Biochemist: The target is the bacterial chemotaxis protein CheW: MAEAAHNKEPFILFEIKDTVFGVRSREVRHIEMVEQITPVPNAARFIDGVVFTRGQVVPAVNLRARFGLDRVPYDLRTRFLVLQAEDRVLGLIVDTCREFVALDQGAILSPPEEIAGQSGKFLEGIVRQEDRLILILNVAEIIKHSGAEELAGLADIPAALKKTLPAGEMSASRGDSAPA

The starting design is a 94-residue minibinder: GIHRIKIVIDDDGEVEVEDEDFEVSVIVIIDEEDEEDEEDLNVFIEFLDKDDDPVAVLSITKVGDTLTVAAKLADNVEVEKDGGRWEITLEIRN

Modelled complex:
């Protein structure tokens, strides 16, 4: 089952505001409800603190803040997504994390450089699934730069692509519909 | 009301949820590294009401022959092993 048409891999999808992101299941160690975050004085602005989980101290990156969006209060839908790459771990606080889908590796397309900008290295690519765009994160780069670089503008890529794409793909009937 | 739910998980991470009352989200994480003493299966399950609010959340971890369940908003969580399968039962108050 290794033909190109059957080269599918499980992805975990999560949401930040109106934007859908994806990471490979193998890049995720586990998912938790957000409960006990220990604040860290003088941490970077987008770090909410640390979470002690499964015998580890995991930095909790508020992904809204990392993307340059306003924080929202945690609620029952908020999830802590523990990513792993090589021997490093990082936790992301996300708005929801509810989908587990198989995606074809060959369907991951790079966005135009003009749209991705400097944040493009944090994006492996984009997948179009039905009426929505899924932004596939480069987990290794996210973890490598977890305390240093701002990811502002990454969540705006779907809207930017909408401006440059023919109107018929999304907006013949629903130009304002988030792929949601 | 009180809703009784049954979840069945096999060694391959196939998850079946016997539920007619709630929308269910299931995420399965399989550790394909061949390490016998590591976590080899993680399953995260949400049961949602009509407003997309969680009414139960389960984090299920398998290490070898031991399956552990951490649950929120659910009552009377029980785990039984039956051959190559695990049965998890719980109650949701809604």
């Amino acid at each position: 089952m290794a033909e190109a048409a059957h080269n599918k891999e499980p992805f975990i999808l999560f949401e930040i505001k109106d934007t859908v992101f994806g990471v490979r299941s193998r890049e995720v160690r586990h998912i938790e409800m957000v409960e006990q975050i220990t604040p860290v004085p003088n941490a970077a602005r987008f770090i909410d603190g640390v979470v002690f989980t499964r015998g580890q101290v995991v930095p909790a990156v508020n992904l809204r803040a990392r993307f340059g969006l306003d924080r929202v209060p945690y609620d029952l839908r908020t999830r802590f997504l523990v990513l792993q790459a090589e021997d490093r771990v990082l936790g992301l606080i996300v708005d929801t994390c509810r989908e587990f889908v198989a995606l074809d590796q060959g369907a991951i397309l790079s966005p135009p450089e003009e749209i991705a900008g400097q944040s493009g290295k944090f994006l492996e690519g984009i997948v179009r699934q039905e009426d929505r765009l899924i932004l596939i994160l480069n987990v290794a780069e996210i973890i490598k730069h977890s305390g240093a670089e701002e990811l502002a503008g990454l969540a705006d890529i779907p809207a930017a692509l909408k401006k440059t794409l023919p109107a018929g793909e999304m907006s013949a009937s629903r130009g304002d519909s988030a792929p949601a | 009301g009180i809703h009784r739910i049954k979840i069945v998980i096999d060694d391959d991470g196939e998850v079946e949820v016997e539920d007619e009352d709630f929308e269910v989200s299931v995420i399965v994480i399989i550790d394909e590294e061949d390490e016998e003493d590591e976590e080899d299966l993680n399953v995260f399950i949400e049961f949602l009401d009509k407003d997309d609010d969680p009414v139960a959340v389960l984090s299920i971890t398998k290490v070898g022959d031991t399956l552990t369940v951490a649950a929120k908003l659910a009552d009377n969580v029980e785990v039984e092993k039956d051959g190559g399968r695990w049965e998890i039962t719980l109650e949701i108050r809604n």

How does it sit?

Structural biologist: Its third and fourth strands lie against a site made mostly of CheW strands. Binder I27 and I29 cover a largely hydrophobic patch around target I12, I31 and F100, while binder E46 and an acidic loop meet target R77, R79 and R98. Every structure and binding effect here is computed from modelled interfaces, not measured.

Biochemist: Take I29A/P54E. Binder I29 packs against target I12, V28, R29 and H30, and loop residue P54 against target L76 and R77. How does this alter the interaction?

Structural biologist: It is predicted to be greatly diminished. Binder A29 only grazes the target, while E54 keeps the proline's partners. Alanine probably leaves the patch underfilled, though losing the rigid proline may also cost.

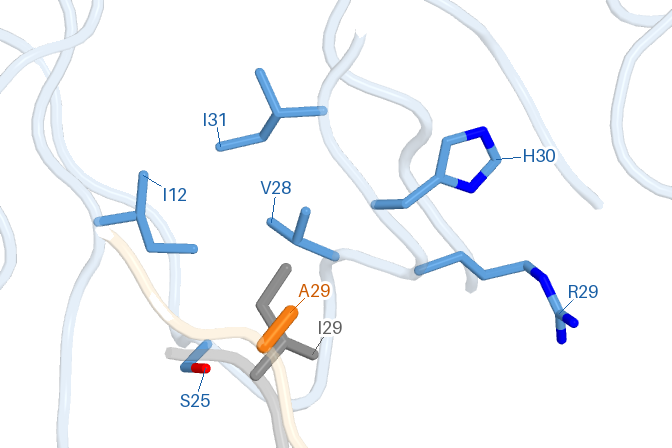
I29A near target I12, V28, R29 and H30, with the old side chain gray, the new one orange and target residues blue. Throughout, dashed lines are the polar contacts of just the one model drawn; some don't hold up in repeat predictions, and the text doesn't count them.

Biochemist: Binder E16 has no steady contact, and F44, on strand four, rests on target I31, E32 and R79. Can E16T/F44M out-bind the parent sequence?

Structural biologist: Yes, it is predicted to, and it becomes the parent sequence. Binder M44 keeps those partners and adds target M33, while binder N42 switches its hydrogen bond from target R54 to the backbone of target I31. Flexible methionine may fit better than a ring, although T16, still without steady contact, could contribute indirectly.

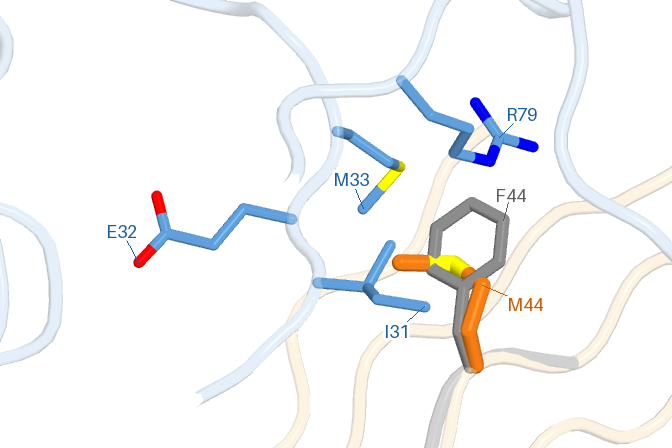
F44M beside target I31, E32, M33 and R79.

Biochemist: Binder I29 now touches target I12, V28, H30 and I31, and P54 is as before. Does I29L/P54E help or harm?

Structural biologist: It harms predicted binding badly, with no reliable docking. Leucine's different branching may suit the strand less, but both variants at position 29 carry P54E, which could explain both losses.

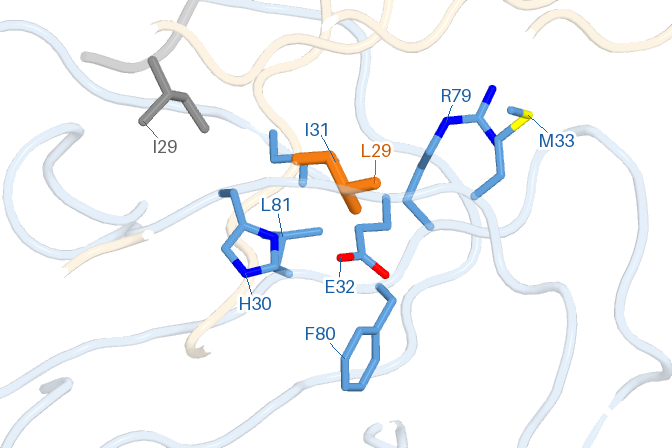
I29L with target H30, I31, E32 and M33.

Biochemist: Binder I27 nestles among target I12, I31 and C97 through F100, and E46 forms salt bridges with target R79 and R98. What does I27L/E46Q do to the interaction?

Structural biologist: It is expected to weaken it severely, and the binder finds no convincing placement. Glutamine lacks the charge that pairs with the arginines, and leucine reshapes a central contact, so either could be responsible.

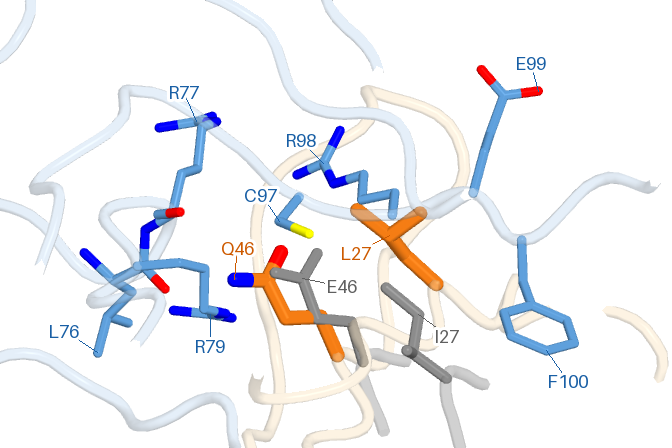
I27L/E46Q near target R79, C97, R98 and F100.

Biochemist: Binder S25 hydrogen-bonds to the backbone of target R98, and N42 to that of target I31, while also touching target H30. Can S25E/N42R beat the parent sequence?

Structural biologist: No, it falls far short in the prediction. The binder shifts: E25 loses the hydrogen bond, R42 bonds to the backbone of target R29 instead, and I29 and M44 lose some packing. Short polar side chains probably suit these close backbone approaches better.

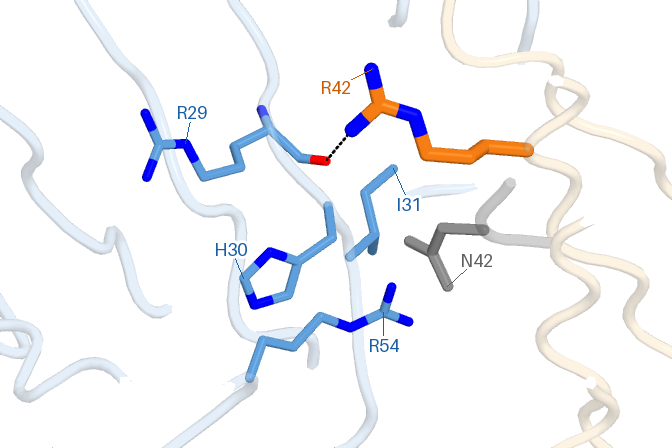
N42R among target R29, H30, I31 and R54.

Biochemist: On strand three, binder V26 and V28 just brush target F100, and the latter also target S25. Is V26T/V28I a help or a harm?

Structural biologist: A large predicted harm. Binder I28 packs on target F100 and makes a backbone hydrogen bond to target S25, while T26 stays marginal. Binder E46 loses some packing on target R79, but the contacts don't explain so large a drop.

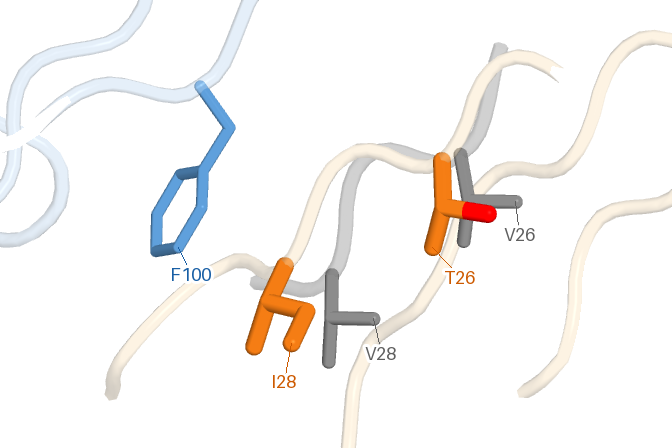
V26T/V28I beside target F100.

Biochemist: Binder E46 pairs with target R79 and R98, whereas V63, on strand five, has no steady contact. How does E46K/V63L change the interaction?

Structural biologist: It is predicted to be sharply diminished, with no dependable bound arrangement. Lysine brings positive charge to two arginines, so repulsion is the likelier cause, though V63L isn't tested alone.

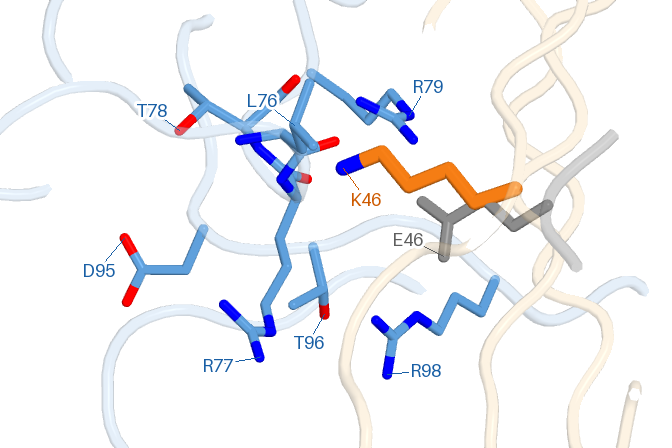
E46K near target R77, R79 and R98.

Biochemist: Binder V28 only skims target S25 and F100, and D40, on strand four, makes no steady contact. Can V28P/D40I outdo the parent sequence?

Structural biologist: Yes, the models favor it, and both substitutions carry forward. Binder P28 packs on target F100, I40 grazes target R54, and binder D31 gains a salt bridge with target R29. Proline may help shape the strand, since isoleucine also reached F100 without a gain, but neither substitution can be credited alone.

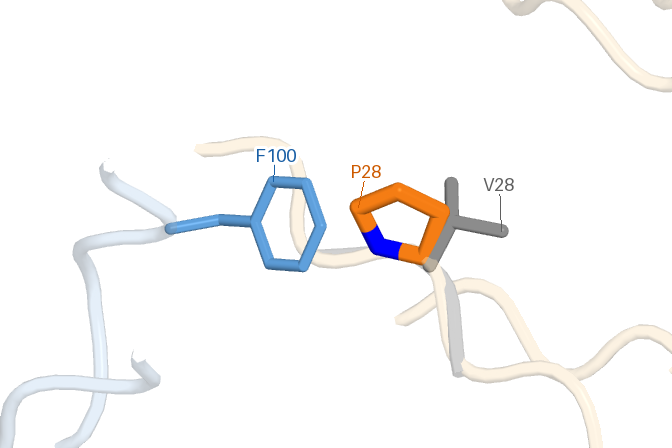
V28P beside target F100.

Biochemist: Binder I27 still fills the patch around target I12, I31 and F100, and E46 holds target R79 and R98. Tell me plainly whether I27A/E46R helps or harms.

Structural biologist: It harms predicted binding greatly, leaving no credible complex. Alanine probably opens a gap in the hydrophobic contact, while arginine faces like charges.

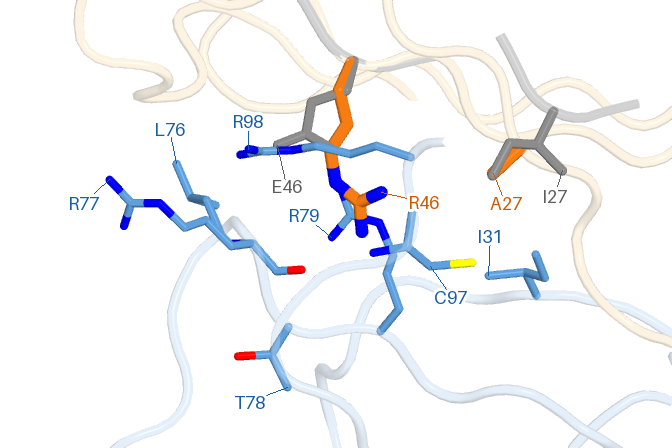
I27A/E46R with target I31, R79, C97 and R98.

Biochemist: Binder D52, in the acidic loop, bonds through backbone to target R98. Binder K72, on strand six, lies on target M33, E35 and L76 and pairs with that glutamate. How does D52N/K72R affect the interaction?

Structural biologist: It leaves the predicted interaction about the same, so the parent sequence stays. Binder N52 keeps the hydrogen bond, and R72 keeps the salt bridge and the packing on target M33 and L76. Presumably the backbone bond needs no charge, and either base can serve the glutamate.

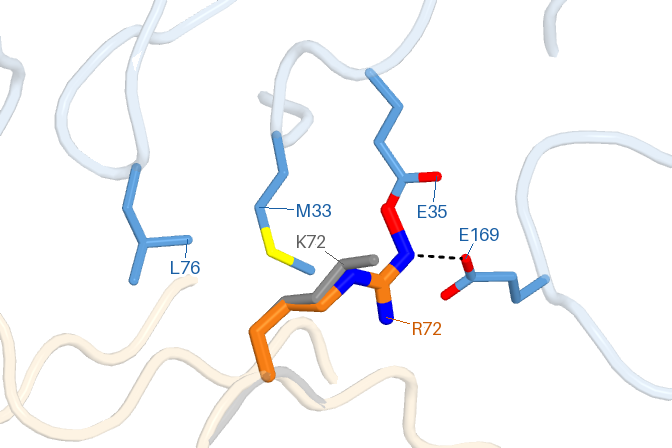
K72R beside target M33, E35 and L76.

Biochemist: Binder L48 leans on target R98, one of E46's two arginine partners. Can E46G/L48M out-bind the parent sequence?

Structural biologist: No, it is predicted to fall far short, and its placement is uncertain. Glycine removes both salt bridges and may loosen the strand. Methionine's share is unknown.

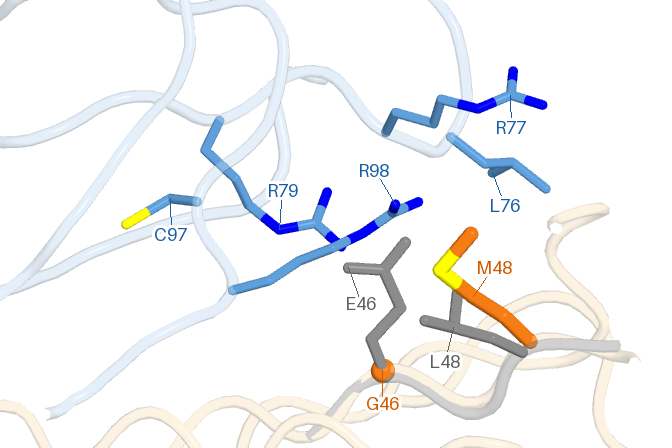
E46G/L48M near target R79 and R98.

Biochemist: Binder D31 forms salt bridges with target R29 and R54, as E46 does with target R79 and R98. Does D31Q/E46Y help or harm?

Structural biologist: It harms heavily in the models, which settle on no trustworthy pose. Both acids become neutral, probably sacrificing charge pairing at two separate spots.

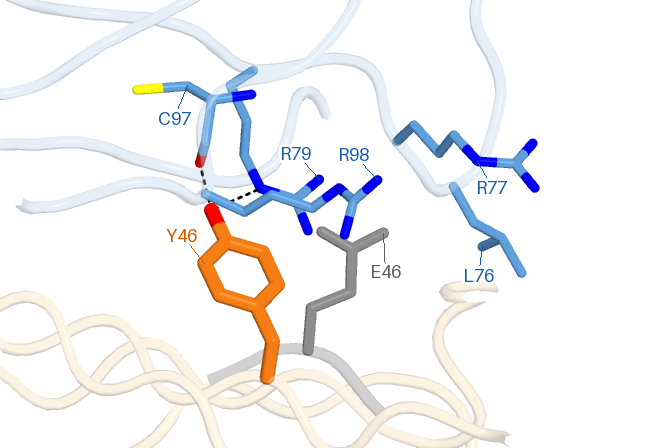
E46Y near target R77, R79 and R98.

Biochemist: Binder I40 lightly touches target R54, and D52 has its backbone bond to target R98. What happens to the interaction with I40P/D52L?

Structural biologist: It is predicted to be much diminished. Binder L52 keeps the bond, but P40 has no steady contact and the binder moves, pulling I27 off target E99 and F100, and I29 off target I12. Proline may distort strand four, or leucine may suit the polar loop poorly.

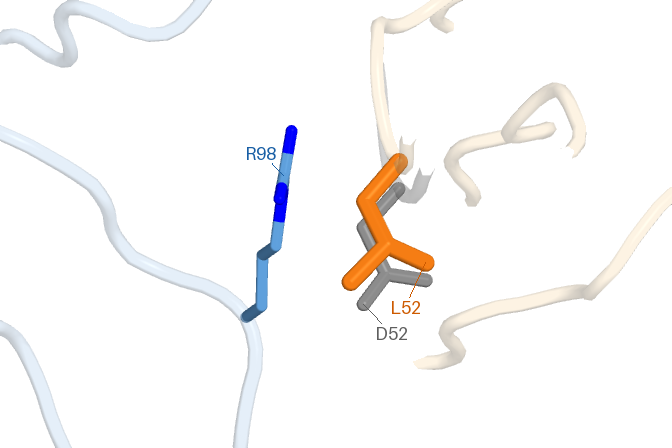
D52L beside target R98.

Biochemist: Binder I27 and E46 retain their hydrophobic patch and arginine pair. Can I27L/E46R surpass the parent sequence?

Structural biologist: No, predicted binding is far poorer, with no well-defined docking. Charge reversal is a plausible cause, though leucine may also fit badly.

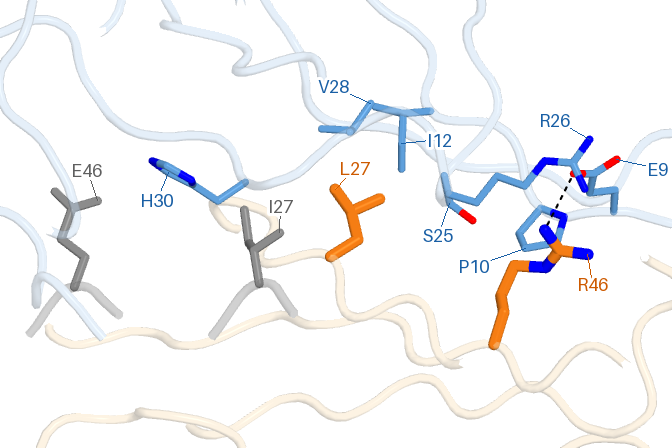
I27L/E46R, with target I12, S25, V28 and H30 shown.

Biochemist: Binder S25 bonds to the backbone of target R98, and loop residue D53 forms a salt bridge with target R77. Does S25E/D53N help or harm?

Structural biologist: It does considerable predicted harm. Binder E25 trades its backbone bond for a salt bridge with target R98, N53 keeps only a hydrogen bond to target R77, and binder D52 loses its bond to target R98. The new charge pair apparently cannot repay those losses.

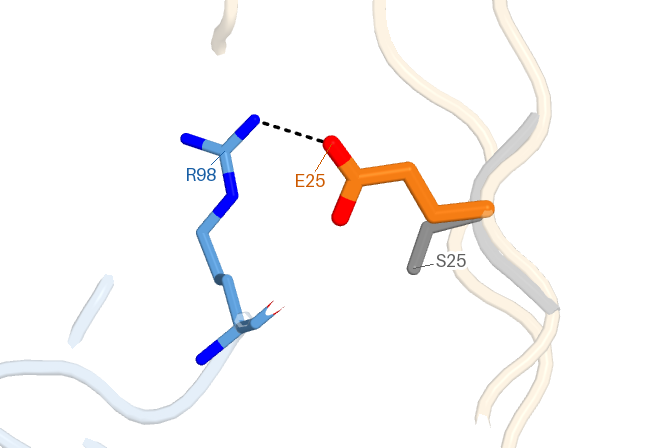
S25E beside target R98.

Biochemist: Binder N42 bonds to the backbone of target I31, and M44 covers target I31, E32, M33 and R79. How does N42A/M44E alter the interaction?

Structural biologist: It is expected to be drastically diminished, with no reliable bound position. Alanine cannot make asparagine's side-chain bond, and glutamate puts charge on a partly hydrophobic surface beside target E32. Both probably cost.

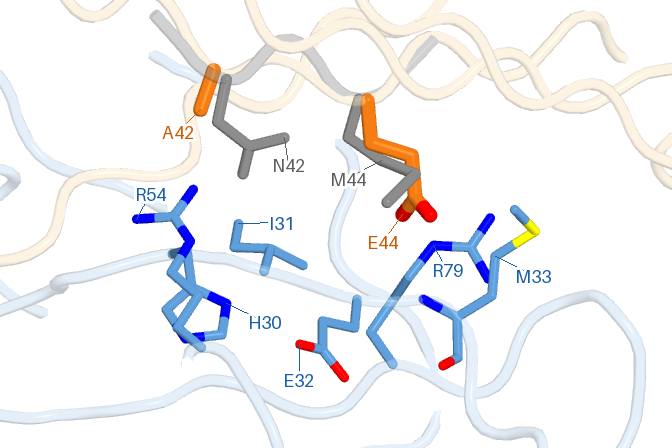
N42A/M44E near target I31, E32, M33 and R79.

Biochemist: Which design comes out best overall?

Structural biologist: The one carrying E16T/V28P/D40I/F44M, predicted to bind better than the start, with a confidently modelled interface: GIHRIKIVIDDDGEVTVEDEDFEVSVIPIIDEEDEEDEEILNVMIEFLDKDDDPVAVLSITKVGDTLTVAAKLADNVEVEKDGGRWEITLEIRN

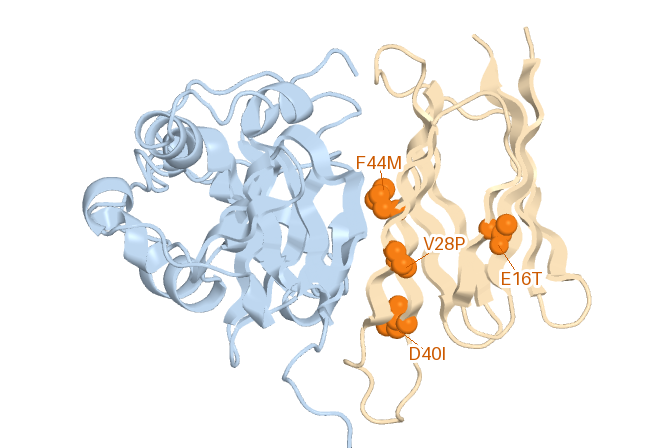
The final complex, with the target pale blue, the binder pale orange and side chains that differ from the start as orange spheres.

Biochemist: What does CheW want from a binder?

Structural biologist: The predictions favor a hydrophobic center flanked by acids, though paired substitutions leave individual roles inferred. On the binder, that means isoleucines at 27 and 29 over target I12 and I31, proline at 28 against target F100, and methionine at 44 reaching target M33. Short polar residues at binder 25 and 42 bond to the target's backbone.

Binder E46 faces target R79 and R98, and every variant replacing it loses a reliable pose. Binder D31 pairs with target R29 and R54, and binder D53 with target R77. Either lysine or arginine at binder 72 suits target E35.

The models argue against neutralizing or reversing those acids, shrinking or rebranching the isoleucines, putting long charged side chains at 25 or 42, and placing an acid at 44. An added contact alone does not promise better predicted binding.